The target was a ClbS/DfsB family four-helix bundle protein from Actinomycetes.

Target sequence: MRSYESGTEFQAEITKRGSLFIGEFTDVPDDGWDRLIDGVDRTPRQMIAYQVGWMELLLGWEKDEQADKEVITPAPGFKWNQLGGLYESFYQRWNRKASTYC

Starting nanobody, numbered sequentially along the chain: QVQLVESGGGLVQAGDSLRVSCAGSGFTFRFYPMGWFRQAPGKEREFVASIMPDGTADYADSVRGRFTISRDNAESMMYLQMNSLKPEDTAVYYCAANLPMYLNFGRPENYSYWGQGTQVTVSS

Predicted starting complex, target first:
């Protein structure tokens, strides 16, 4: 019998905070999604990709841990001192999803 | 059930050292950033220290050089070693857990889970 009880509260928290963050972007104009704002190092599109990328990783870690699978954090091929590359992978993954749909 | 339980608080003299501990349970401790906050009577809860899953630490200026945060991921424990204690360090000390995407770990509203706190009193 599989149990998800140990990770359930964090999974709900990840989803809740992710949804609240994404909801903050309802007023971005169509031509503003790829423009940097003063004092911010990510475009609105990159901010969404960043949030979705982390959410997917965290939910995957908890799912794999509960399934007794090996979990490599933050991700295979990345170390905790190499997060810039991880973030670039989030941006590219999000762009591929949009391209595939079109 | 996610639980964070602090221990090790007490009454000490100025100049003494004290170590407080935080035990995490009900979640995979090694995945998450952790932090210590404190609240003195009549004051807002303030940041003390934070620590990433890999052990990278950050400190409030008022404690830098005197306090050391650490974690033992295998035992699901976080620690705060407090040296050269001053009366102004008197407070309830709280441990907290957060998600990695919220990079500003000095804001209490970014932390999802909190312990009940442990009292540290430093007499002159």

All structures and outcomes here were computed predictions, not measurements.

In trial 1, the variant with R30K and F31G in CDR1 was predicted to bind less tightly than the starting design, which remained the incumbent (the best so far). The binder's R30 had formed a salt bridge with target E65, while F31 lay against target W61, E62, E65, V71 and T73. In a shifted pose, lysine turned to V71 and T73, and glycine made little contact. Either swap could have been responsible.

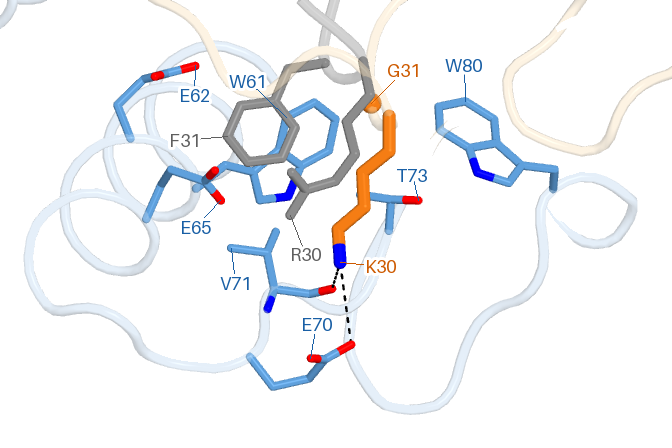
R30K and F31G near target W61, E65, V71 and T73, with old side chains gray, new ones orange and target residues blue. Here and below, any dashes link polar atoms that lie close in one sampled model; a bond that most other predictions lack is treated as absent in the text.

In trial 2, introducing Y102L into CDR3 impaired modelled binding. Tyrosine had rested against target R17, whereas leucine met W54 and made a backbone hydrogen bond to Y50. The binder's M101 lost its own bond to Y50, so the new one may have added little.

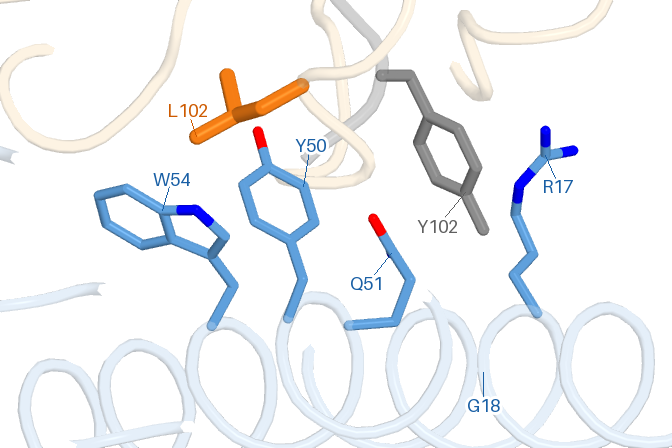
Y102L beside target R17, Y50 and W54.

Trial 3 suggested that T28S in CDR1 would make the binder far less potent in the model. Threonine had hydrogen-bonded to target E62 and touched E65. Serine keeps the hydroxyl, yet the variant could not be placed reliably, hinting that threonine's branched shape mattered.

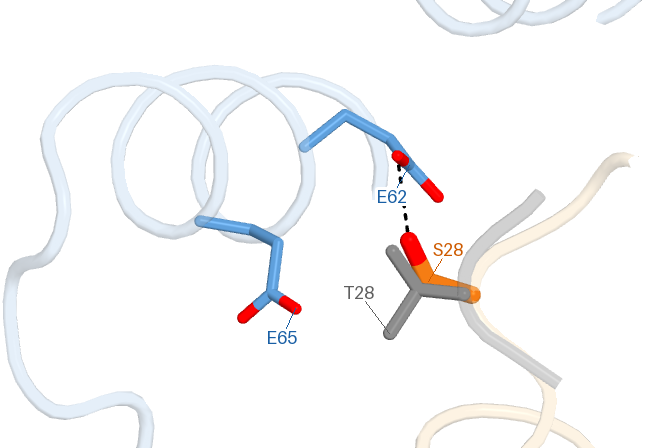
T28S with target E62 and E65.

In trial 4, the CDR3 variant S112Y was predicted to bind about as tightly as the incumbent and was not kept. Serine had hydrogen-bonded to target E13 and R17. Tyrosine bonded only to R17 and leaned against it, while the binder's Y102 lost that contact, perhaps an even trade.

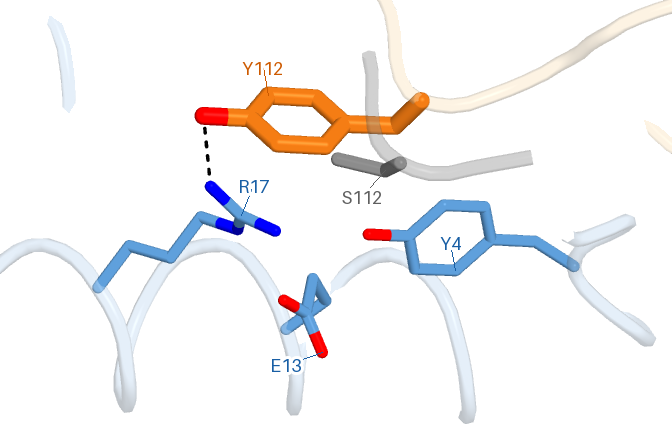
S112Y near target Y4, E13 and R17.

In trial 5, putting Y32D into CDR1 severely impaired predicted binding. Tyrosine had contacted target F10 and hydrogen-bonded to E62, and with aspartate no dependable complex emerged. A short acid would probably cover F10 poorly and repel E62.

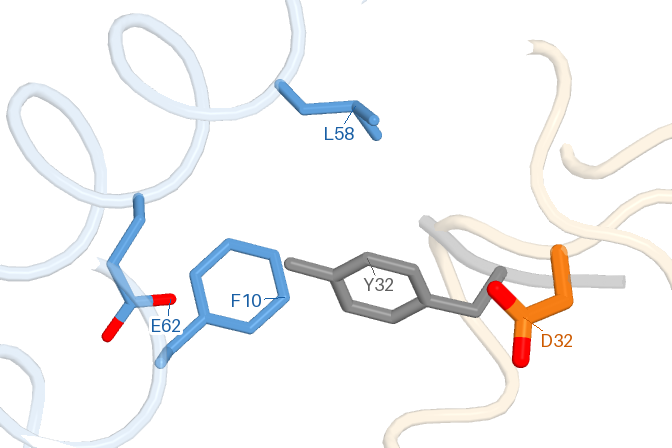
Y32D with target F10, L58 and E62.

In trial 6, the CDR3 swaps Y111G and Y113D lowered the binder's expected potency. Y111 had only grazed target R17, and glycine made no lasting contact. Y113 had touched target F10 and bonded to the E9 backbone, whereas aspartate formed a salt bridge with R17 in an altered pose. That charge pair apparently did not make up for removing both rings.

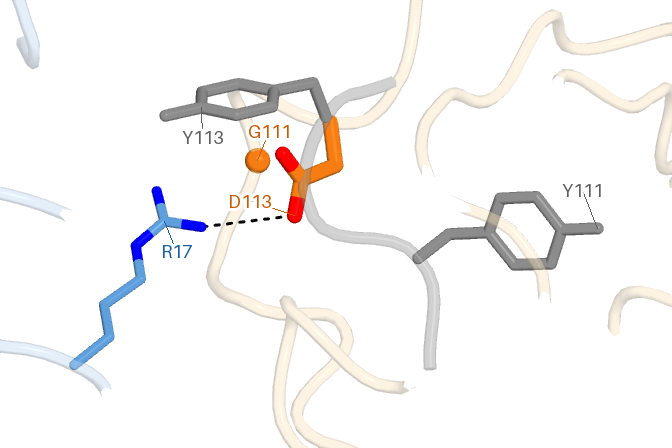
Y111G and Y113D near target R17, with the old binder laid onto the new pose.

In trial 7, the complex with the CDR3 variant L103I was computed to be weaker than the incumbent's. Leucine had skimmed target Y50 and Y87. Isoleucine sat more firmly against Y50, while the binder's S112 lost its packing against target E13. These small changes did not clearly explain the result.

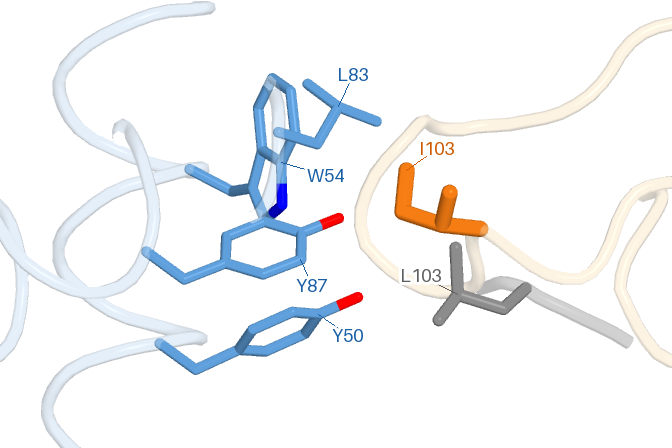
L103I beside target Y50, W54 and Y87.

In trial 8, introducing D54V into CDR2 weakened modelled binding. Both side chains lay against target W80, but the binder moved, its P100 leaving target W54 for I14 and Q51. Valine might seem the better neighbor for tryptophan, so the cost may have come from that rearrangement.

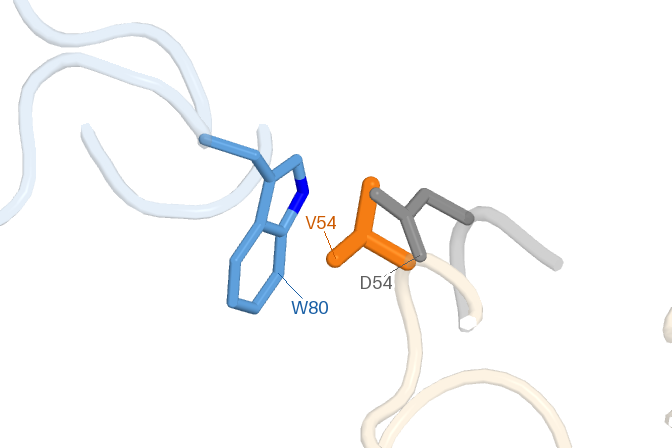
D54V next to target W80.

In trial 9, F31I and Y32M in CDR1 sharply reduced predicted potency. The swaps removed the rings facing target F10 and the patch around W61, along with a hydrogen bond to E62, and no credible binding position was found. Their separate effects could not be told apart.

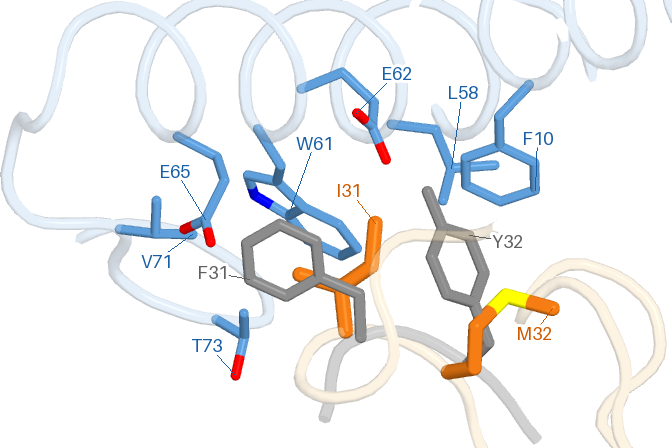
F31I and Y32M with target F10, W61, E62 and E65.

In trial 10, the variant with F31W in CDR1 and L103A in CDR3 was predicted to bind far less tightly than the incumbent. Tryptophan kept phenylalanine's partners except target T73, and alanine touched target Y50 and bonded to it through the backbone. The pose moved, and the binder's T28 lost its bond to target E62. The larger ring may have crowded CDR1, though neither swap was tested alone.

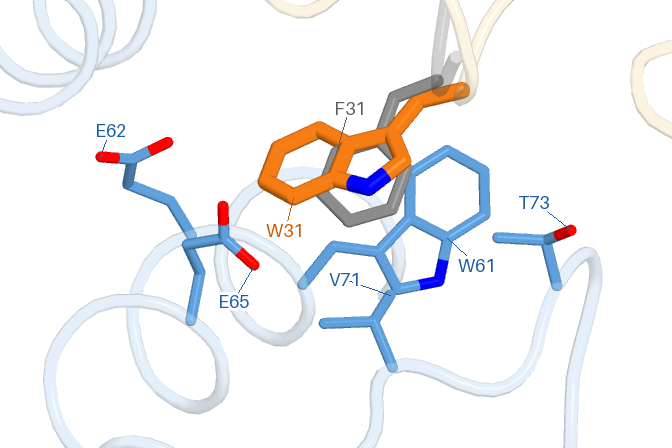
F31W near target W61, E62, E65, V71 and T73.

In trial 11, placing T28K in CDR1 greatly impaired computed binding. Lysine might have complemented threonine's acidic partners, target E62 and E65, but the model could not settle on a complex. Together with the serine result, this suggested that shape counted for more than charge here.

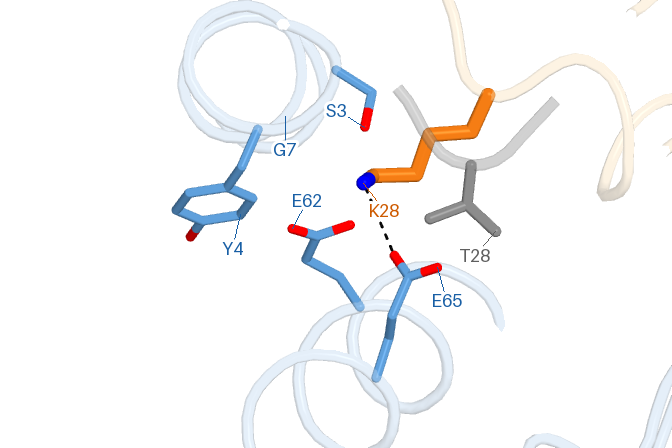
T28K with target Y4, E62 and E65.

In trial 12, N98I and S112A in CDR3 raised expected potency, and this variant became the incumbent. Asparagine had brushed target R17, and isoleucine had no consistent target partner. Alanine gave up serine's hydrogen bonds to target E13 and R17 but still touched E13. Elsewhere, the binder's L103 settled against target Y50 and its T28 lost the bond to E62. The contacts left the gain unexplained, and neither swap could be credited alone.

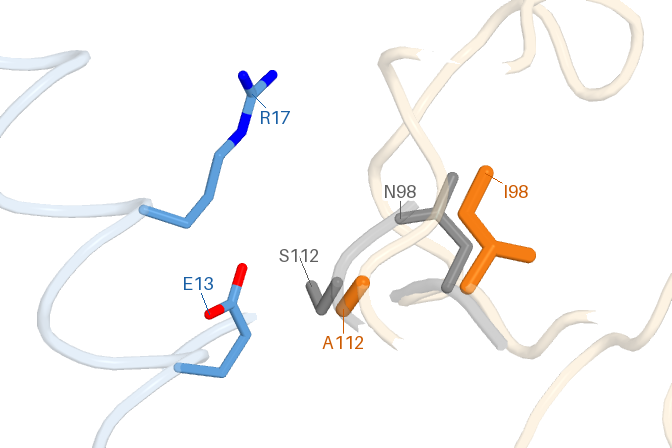
N98I and S112A near target E13 and R17.

In trial 13, the F31G variant was predicted to bind less tightly than the new incumbent. Glycine left only glancing contacts where the CDR1 ring had covered the target patch around W61. The binder's T28 gained hydrogen bonds to target E62, apparently too little compensation, while its V2 lost hold of target E9.

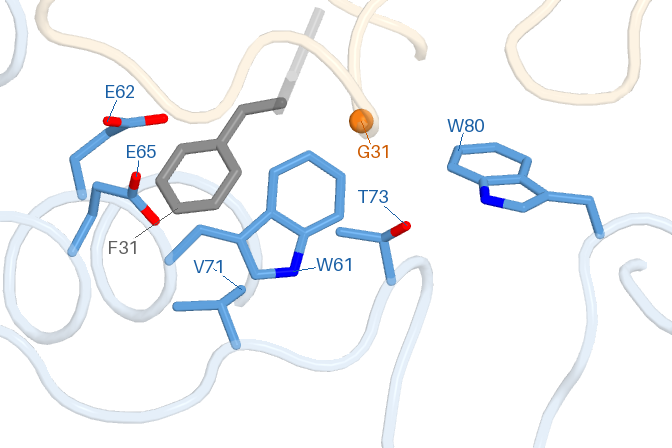
F31G with target W61, E62, T73 and W80.

In trial 14, introducing R30N and F31A into CDR1 heavily impaired modelled binding. The pair took away the charge that had met target E65 and the ring beside target W61, and no trustworthy arrangement remained. As in trial 1, changing both positions together seemed poorly tolerated.

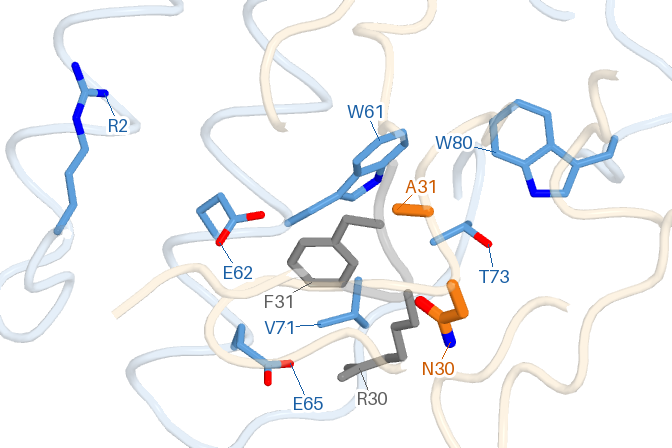
R30N and F31A near target W61, E65 and V71.

In trial 15, Y113L in CDR3 increased predicted potency and was carried into the incumbent. Tyrosine had engaged target E9 and F10, whereas leucine lay against Y4 in the target's N-terminal loop. The binder repositioned: its framework V2 left target E9 to pair backbones with Y4, and its T28 regained the bond to target E62. The smaller hydrophobic side chain may have made room for that loop.

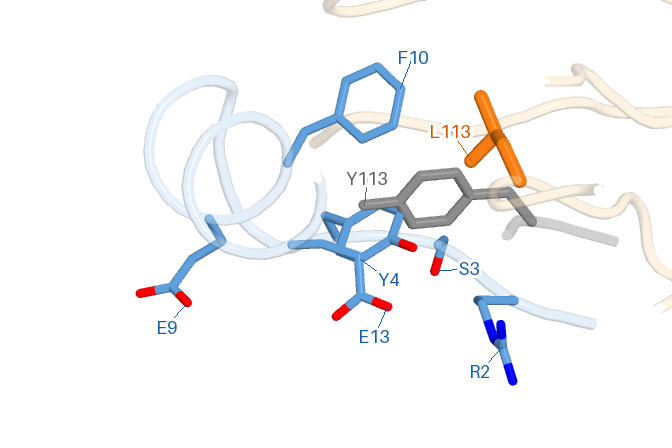
Y113L beside target Y4, E9 and F10.

In trial 16, the complex with the CDR3 variant A112L was computed to be about as tight as the incumbent's, so alanine stayed. Both residues made a backbone hydrogen bond to target Y4. Leucine added contacts with target F10, E13 and R17, possibly offset by those that the binder's Y32, M101 and Y102 lost.

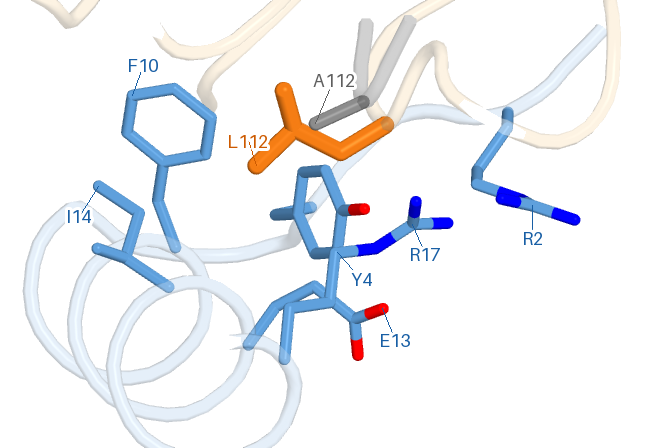
A112L with target Y4, F10, E13 and R17.

In trial 17, introducing F31G into CDR1 improved predicted binding, and the swap was kept. Glycine again gave up most of the ring's contacts, but the binder's T28 came to rest against target W61 and V71 and added a backbone hydrogen bond to E62. Only Y113L distinguished this background from that of trial 13, so the pose it brought probably allowed CDR1 to fit better without the ring.

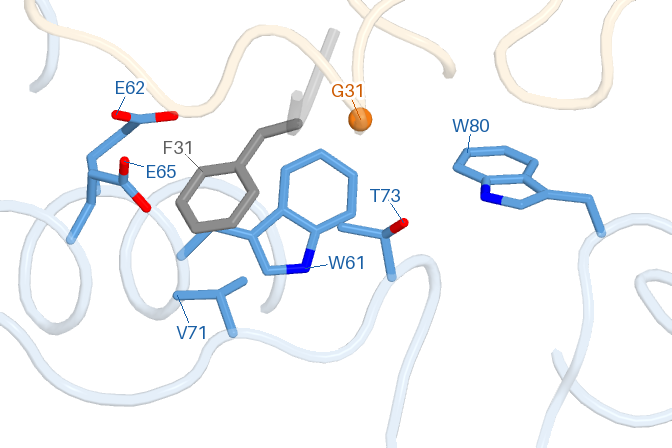
F31G near target W61, E62, V71 and T73.

The best design carried F31G, N98I, S112A and Y113L, and was predicted to bind far better than the start, with a confidently modelled interface.

Final sequence: QVQLVESGGGLVQAGDSLRVSCAGSGFTFRGYPMGWFRQAPGKEREFVASIMPDGTADYADSVRGRFTISRDNAESMMYLQMNSLKPEDTAVYYCAAILPMYLNFGRPENYALWGQGTQVTVSS

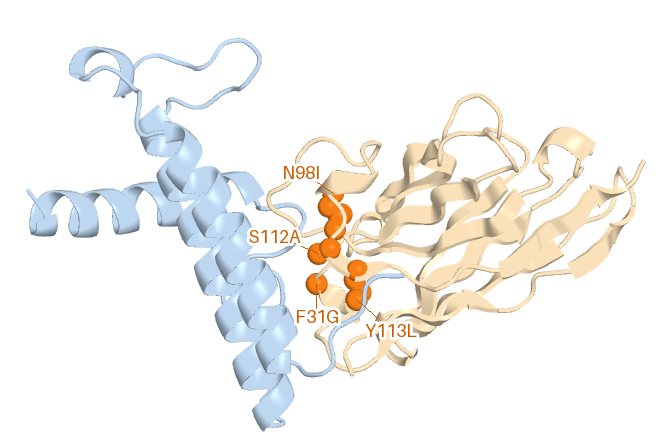
The whole final complex, with the target pale blue, the binder pale orange and side chains that differ from the start as orange spheres.

Overall, the predictions favored a binder that covered the target's hydrophobic helical surface and made polar bonds to the charged residues beside it. In CDR1, that meant a branched hydroxyl side chain at T28 for target E62, a positive R30 for E65, and an aromatic hydrogen-bond donor at Y32 for F10, L58, W61 and E62. In CDR2, M52, P53 and D54 met target W80. In CDR3, the nonpolar L99, P100 and M101 covered target I14, Y50, W54 and L58, while Y102 bonded to R17. Leucine was preferred to tyrosine at binder position 113, in a pose where framework Q1, V2 and W114 paired with the backbone of the target's N-terminal loop. Position 112 tolerated both small and large side chains.

The predictions argued against serine or lysine at binder position 28, aspartate at 32, valine at 54, leucine at 102 and isoleucine at 103. They favored keeping phenylalanine at 31 while position 113 was tyrosine, and glycine there only once L113 was in place.